Engineer: The target is a multi-sensor hybrid histidine kinase from Ktedonobacter, possibly just one domain of it.

Target sequence: MREPATDQQRDVLLNTLKDAIFIVEDNGLCHMNREAYHLLSLPEGLPLEQAWQNGPLFEIYDEQGRLLPDTRWPQSHVFRGEVLTGPRAMDVFIRTFDKKTHFVHVLGTPLYQDDGTIRSVLLICRELPLG

Starting minibinder sequence: MKKITIEEAAEKFGLSVDEFIKVFLIVLENLYEVLFGEYKPISFTSYKQVENHFEVFQEMNGSPNLEDFEEVYQEAIKEYKEEQ

Predicted starting complex, target first:
């Protein structure tokens, strides 16, 4: 185990990160940075595990406007071991809490346990201009 | 996109590949601590997993971003060297 990050390291990292970042655990818990709350139009501090359990805070559509079932969501691809980068990144439409639609570029990679299993995934999301 | 390999990044910072991988793990661990308040170790069981993670990390902020993250890497290098 490493020592905790210093205040300097924390400030540098926070000032550098501009994308929405999500860590999704296999139990449904989702950790989000400030930019992720902004992208989803959610109040900061909303307990997301509750919101996810009560139905979708957002809907995800493919580039043709078809609603994606949860097995085809970006995070589900990554939980199966797929790495979403470069040409394998996913471009999706997300209808967010405020009922607006955003076109979003999604990157992702698994987070492995010591035993090689995937218990969480990293997603990095960035809004794209329409057309 | 102008992504670079782990080998190229190591050369840029004057590190061996093994040293750069350790520095990159420090960057990732600091990321999790800062964003989520609790540290959990990141594990990789192959070089390919590290490559995949580095490739994804380089696309953060919308472009190949090594210059944008220069200070992040330099702080991690400092931490790495102090641990030696």
């Amino acid at each position: 185990m490493r020592e905790p990050a210093t205040d300097q390291q924390r400030d540098v990292l926070l000032n550098t990160l501009k994308d929405a970042i999500f860590i999704v655990e296999d139990n449904g818990l989702c950790h989000m940075n400030r930019e992720a709350y902004h992208l989803l139009s959610l109040p900061e501090g909303l307990p997301l595990e509750q919101a996810w359990q009560n139905g979708p805070l957002f809907e995800i559509y493919d580039e043709q406007g078809r609603l994606l079932p949860d097995t085809r969501w970006p995070q589900s691809h990554v939980f199966r071991g797929e790495v979403l980068t470069g040409p394998r990144a996913m471009d999706v439409f997300i209808r967010t809490f405020d009922k607006k639609t955003h076109f979003v570029h999604v990157l992702g990679t698994p987070l492995y346990q010591d035993d090689g299993t995937i218990r969480s995934v990293l997603l990095i999301c960035r809004e794209l201009p329409l057309g | 996109m102008k992504k670079i390999t782990i080998e190229e990044a190591a050369e840029k910072f004057g590190l061996s590949v093994d040293e750069f991988i350790k520095v990159f793990l420090i960057v990732l661990e600091n990321l999790y601590e800062v964003l989520f308040g609790e540290y959990k170790p990141i594990s990789f069981t192959s070089y390919k997993q590290v490559e995949n993670h580095f490739e994804v990390f380089q696309e953060m902020n919308g472009s190949p971003n090594l210059e944008d993250f220069e200070e992040v890497y330099q702080e991690a290098i400092k931490e790495y060297k102090e641990e030696q």

All structures and binding effects here are predictions, not measurements.

If we change the binder's E to W at position 29 and Q to F at position 49, should we expect improvement?

Analyst: No, expect a decline. In helix 2, W29 still touches target R2 but cannot keep glutamate's salt bridge. In helix 3, F49 trades target Y112 for L111. Binder E59 and N61 also lose hydrogen bonds, so the cost may be spread out.

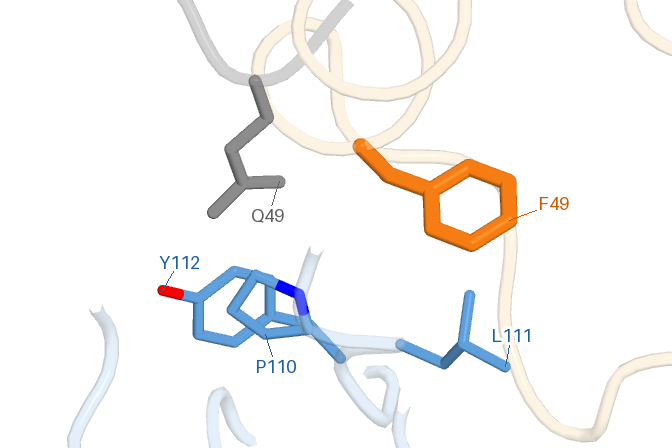
Q to F at position 49 near target P110, L111 and Y112, with the old side chain gray, the new one orange and target residues blue. Throughout, dashed lines are the polar contacts of just the one model drawn; the text follows the consensus of the predictions, so the two can differ.

Engineer: What happens to affinity with K to F at position 3 and E to V at position 55?

Analyst: Predicted affinity falls. Binder K3, in a loop, only grazes target T85 and G86, and F3 finds no lasting contact. V55 in helix 3 rests on target T85 as glutamate does. These contacts hardly explain the decline.

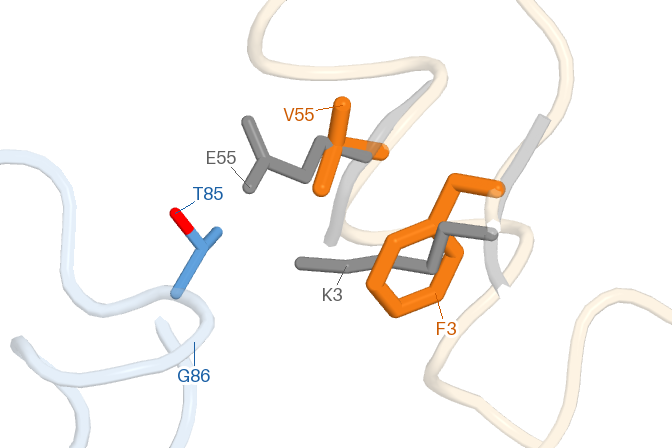
E to V at position 55 and K to F at position 3, with target T85 and G86.

Engineer: Should S to D at position 43 with E to V at position 59 bind worse than the parent sequence?

Analyst: Yes, it is predicted to be far worse, with no reliable placement on the target. The parent's loop residue S43 hydrogen-bonds to target D114, which might repel an aspartate. E59 in helix 3 hydrogen-bonds to target T85 and the G86 backbone, which valine's side chain cannot do. Either substitution could be responsible.

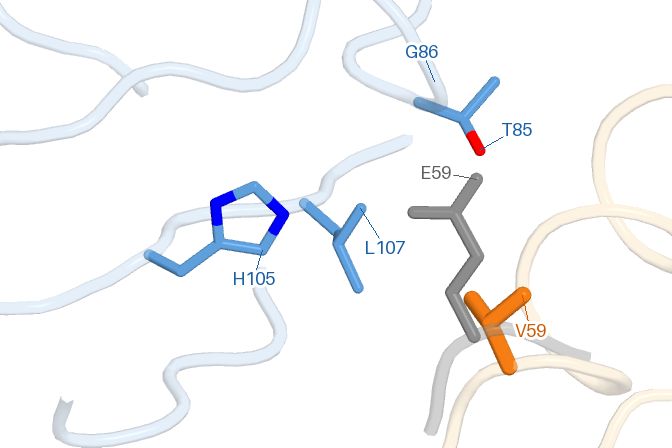
E to V at position 59, with target T85, G86, H105 and L107.

Engineer: Does V to L at both positions 34 and 56 enhance affinity?

Analyst: No, predicted affinity is comparable. L34 in helix 2 keeps valine's contacts with target R10, L13 and L14. L56 in helix 3 reaches beyond target T85 and T109 to L107, G108 and I124, but binder E59 loses its hydrogen bond to T85. Wider contact brings no net gain.

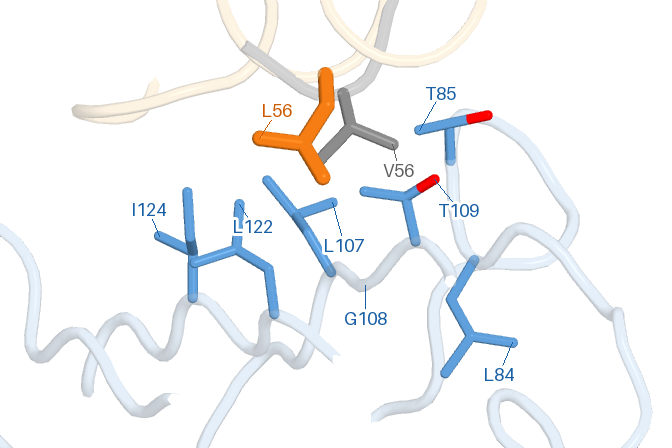
V to L at position 56, with target T85, L107, G108, T109 and I124.

Engineer: Should we expect improvement from N to I at position 61 and E to P at position 71?

Analyst: No, expect no meaningful change. Binder loop residue N61 hydrogen-bonds to the target backbone at T16 and K18, while isoleucine only brushes T16 and L17. In helix 4, P71 gives up glutamate's contact with target V12. Those interactions appear dispensable here.

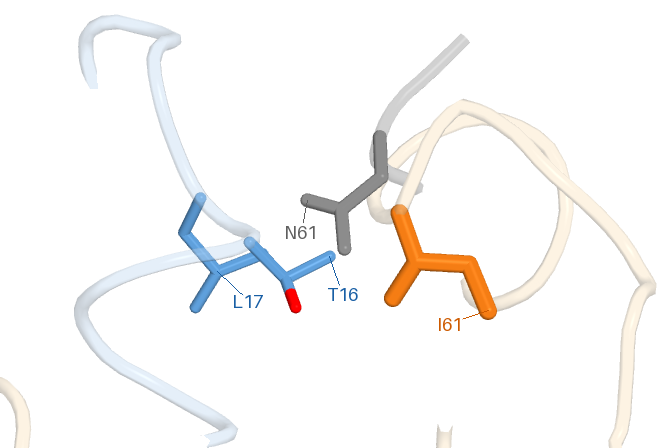
N to I at position 61 near target T16 and L17, with the old binder laid onto the new pose.

Engineer: How does affinity respond to E to Q at position 59 and E to H at position 71?

Analyst: It holds steady in the prediction. Q59 loses the bond to target G86 but keeps those to T85 and R126, suggesting that the charge is unnecessary. H71 stays on target V12 and adds a hydrogen bond to T16.

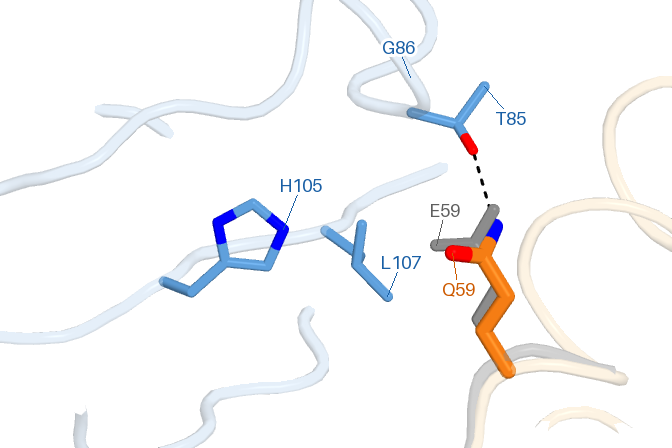
E to Q at position 59, with target T85, G86, H105 and L107.

Engineer: Would V to I at position 34 with S to V at position 43 weaken binding?

Analyst: No, it should bind better, by prediction, and becomes the parent sequence. I34 meets the same target residues, R10, L13 and L14, and its extra carbon may fit that largely nonpolar patch more snugly. V43 stays against target D114 without serine's hydrogen bond, and binder L35 gains target I23. Neither substitution can take sole credit.

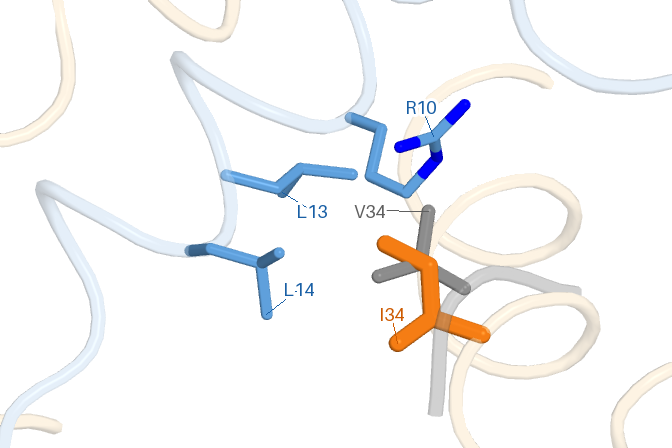
V to I at position 34, with target R10, L13 and L14.

Engineer: Do N to T at position 61 and E to W at position 71 enhance affinity over this new parent?

Analyst: No, predicted affinity is diminished. T61 loses asparagine's hydrogen bonds and merely skims target L17, while W71 shifts from target V12 to Q9. Binder Y32 and L35 also leave target I23. Since the earlier I61 variant copes without those bonds, their loss alone is an unlikely explanation.

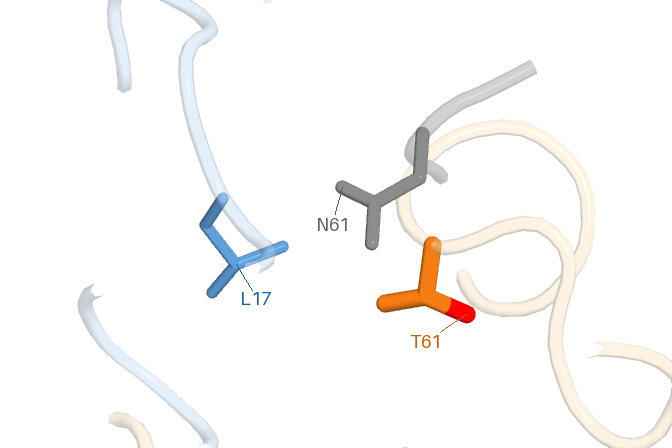
N to T at position 61 near target L17, with the old binder laid onto the new pose.

Engineer: If we introduce H to T at position 53 and E to L at position 71, should the binder improve?

Analyst: No, expect a large decline. T53 in helix 3 keeps histidine's contact with target T109 and even adds a hydrogen bond, while L71 nearly loses target V12. Binder Y32 leaves target L111, and L35 leaves I21. Removing the histidine ring may loosen the surrounding packing.

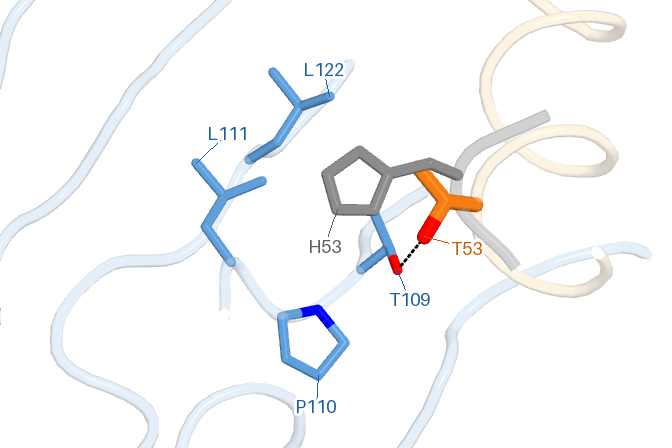
H to T at position 53, with target T109, P110, L111 and L122.

Engineer: What happens with L to K at position 25 and K to I at position 40?

Analyst: Predicted affinity rises, and both substitutions join the parent sequence. Position 25 in helix 2 has no persistent target contact either way. Neither does loop residue K40, but I40 settles against target I23 and H31. Binder L31 and L35 also gain target L17. Added nonpolar burial is a plausible cause, though K25 may contribute.

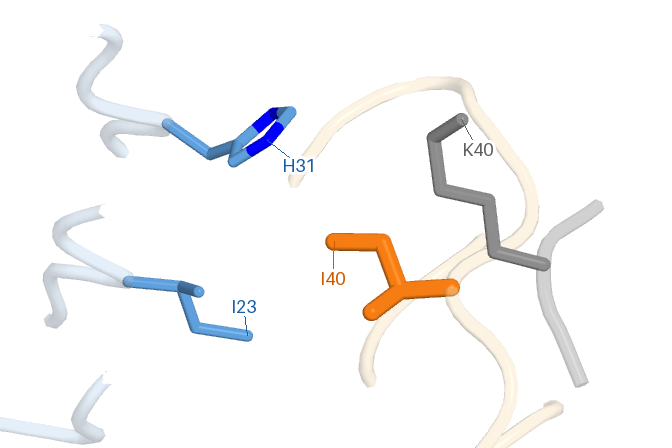
K to I at position 40, with target I23 and H31.

Engineer: Should Y to H at position 32 with N to P at position 61 bind worse than the updated parent?

Analyst: Yes, far worse in the prediction. In helix 2, Y32 lies against target I23 and L122, and the smaller, more polar histidine keeps only I23. P61 touches target D19 and R126 but loses the hydrogen bonds to K18 and D19. Proline also constrains the backbone and may distort this loop.

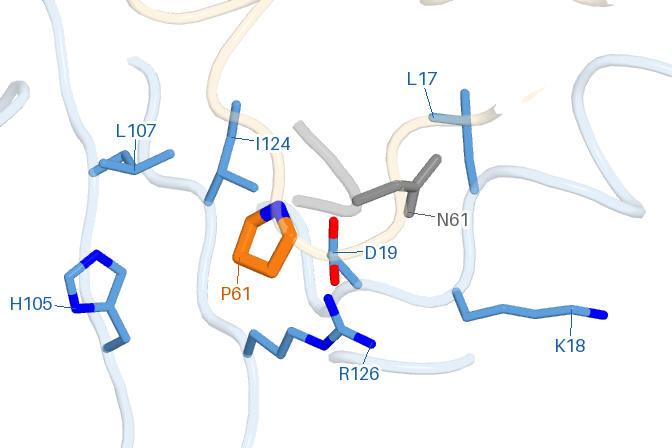
N to P at position 61, with target L17, K18, D19 and R126.

Engineer: Is affinity enhanced by Q to M at position 49 and M to Y at position 60?

Analyst: No, predicted affinity is greatly diminished. M49 keeps target Y112. Loop residue M60 nestles among target L17, I21 and I124, whereas tyrosine loses I21 and extends toward D19, L107 and R126. I suspect its rigid ring suits this hydrophobic site less than flexible methionine does.

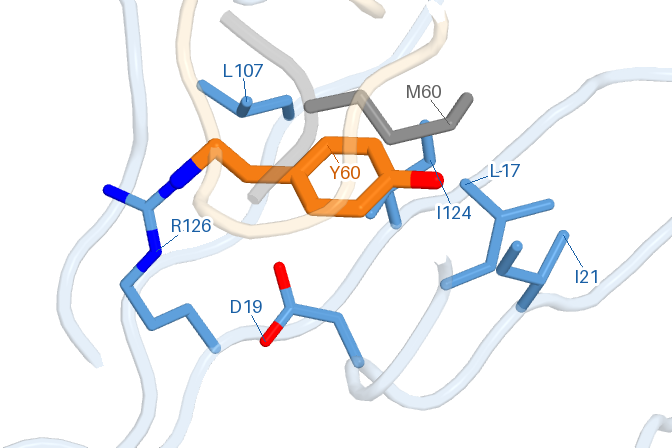
M to Y at position 60, with target L17, D19, I21, L107, I124 and R126.

Engineer: Should we expect improvement from E to K at position 38 and V to L at position 56?

Analyst: No, expect a decline. Loop residue K38 touches target H31 but loses glutamate's hydrogen bond to it. L56 again adds target L107 and G108, while binder Y32 loses target I23. The earlier L56 variant holds level, which points toward the lysine, although the parent differs.

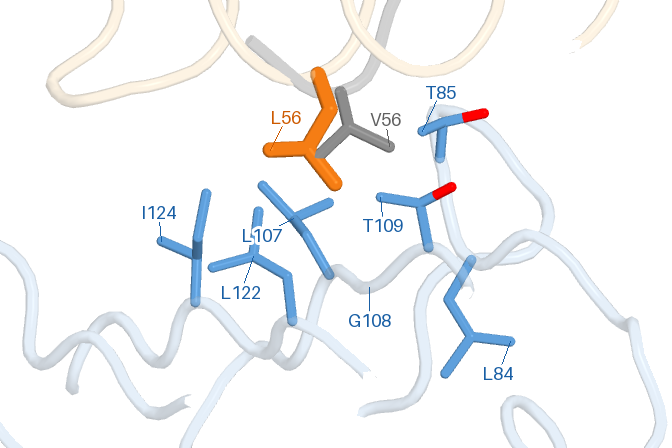
V to L at position 56, with target T85, L107, G108, T109 and I124.

Engineer: What do H to G at position 53 and N to E at position 61 do to affinity?

Analyst: Predicted affinity falls sharply, and the model finds no dependable binding arrangement. Glycine removes the ring lying against target T109 and L122 and may destabilize helix 3. Glutamate could put a negative charge near target D19, where N61 hydrogen-bonds. Both explanations are inferences from the parent.

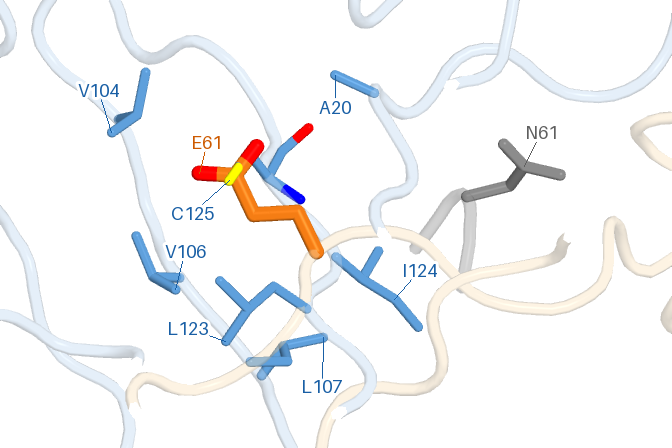
N to E at position 61, with the variant laid onto the earlier design's pose near target A20, L107 and I124.

Engineer: Would E to T at position 38 with Q to V at position 49 bind worse?

Analyst: No, it is predicted to bind about the same. T38 scarcely reaches target H31, and V49 keeps glutamine's contact with target Y112. The E38 hydrogen bond therefore looks optional, and its loss alone probably does not explain the K38 variant.

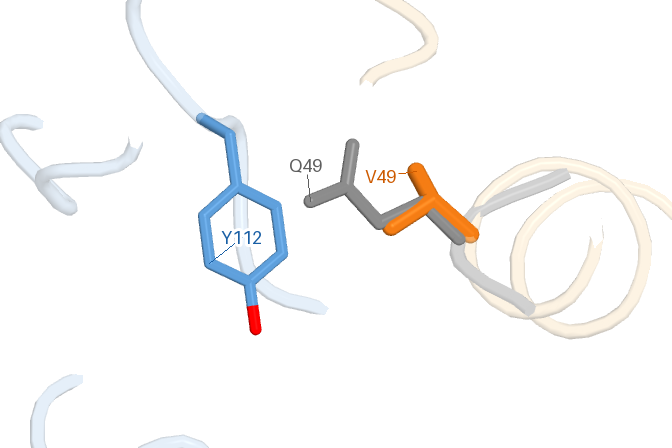
Q to V at position 49, with target Y112.

Engineer: Does I to V at position 34 with F to D at position 36 enhance affinity?

Analyst: No, predicted affinity is diminished. V34 restores the starting residue, touching target R10, L13 and L14. F36 in helix 2 spans target I21, I23, H31, M32 and N33, while aspartate keeps only H31, with a hydrogen bond. That probably cannot replace the ring's burial, though the reversion may also cost something.

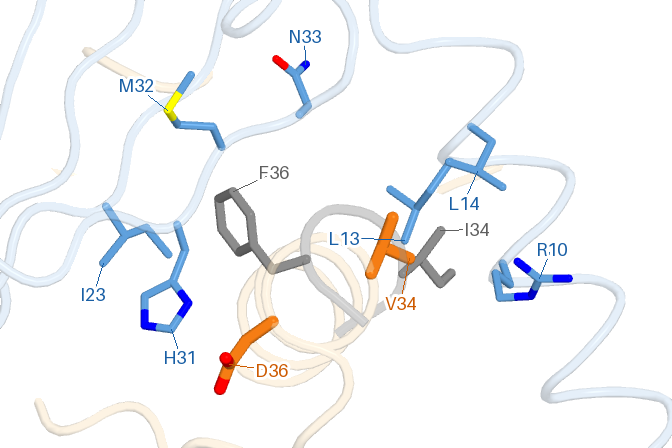
F to D at position 36 and I to V at position 34, with target R10, L13, L14, I23, H31, M32 and N33.

Engineer: Should the binder improve with E to D at position 59 and N to V at position 61?

Analyst: No, expect no meaningful change. The shorter D59 keeps glutamate's hydrogen bonds to target G86 and R126 and adds one to T85. V61 loses asparagine's bonds and only brushes target T16 and L17, much like isoleucine.

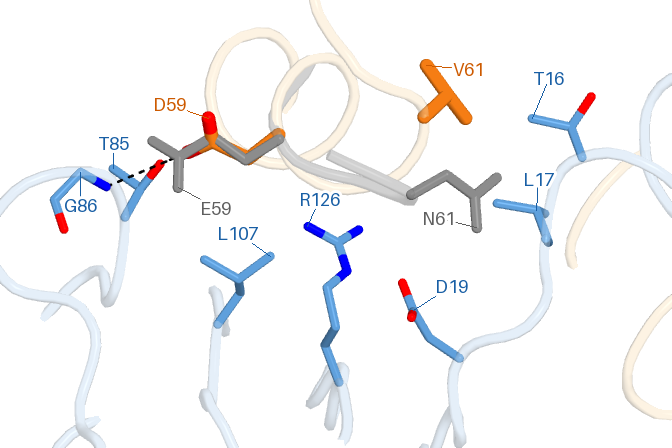
E to D at position 59 and N to V at position 61, with target T16, L17, D19, T85, G86, L107 and R126.

Engineer: Which design comes out best?

Analyst: The current parent, predicted to bind far better than the start, with a confidently modelled interface. It carries L to K at position 25, V to I at position 34, K to I at position 40 and S to V at position 43.

Final sequence: MKKITIEEAAEKFGLSVDEFIKVFKIVLENLYEILFGEYIPIVFTSYKQVENHFEVFQEMNGSPNLEDFEEVYQEAIKEYKEEQ

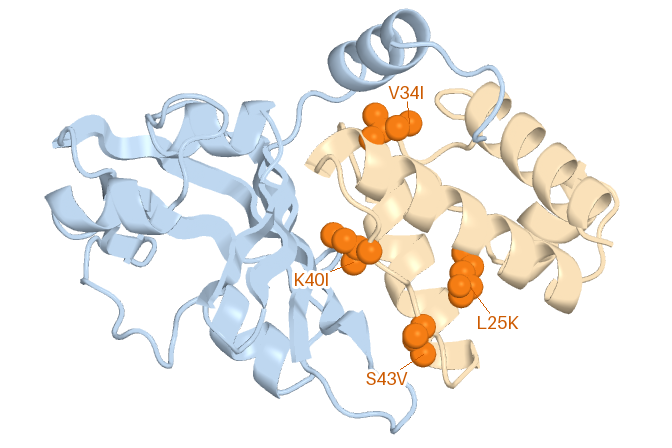
The final complex, with the target pale blue, the binder pale orange and side chains that differ from the start as orange spheres.

Engineer: What does this target want from a binder?

Analyst: The predictions favor nonpolar coverage of target L14, L17, I21, I23, L122 and I124. The binder supplies it through aromatic Y32 and F36, aliphatic L31, I34, L35 and I40, and flexible M60. They also favor histidine at 53 against target T109 and L122, valine at 43 beside target D114, and a hydrogen-bonding side chain at 59, whether E, Q or D, near target T85 and G86. Position 61 tolerates isoleucine or valine, and enlarging V56 shows no benefit.

Substitutions come in pairs, so individual blame is uncertain. Still, the predictions argue against shrinking the rings at 32, 36 or 53, tyrosine at 60, proline at 61, and acidic side chains facing target D19 or D114.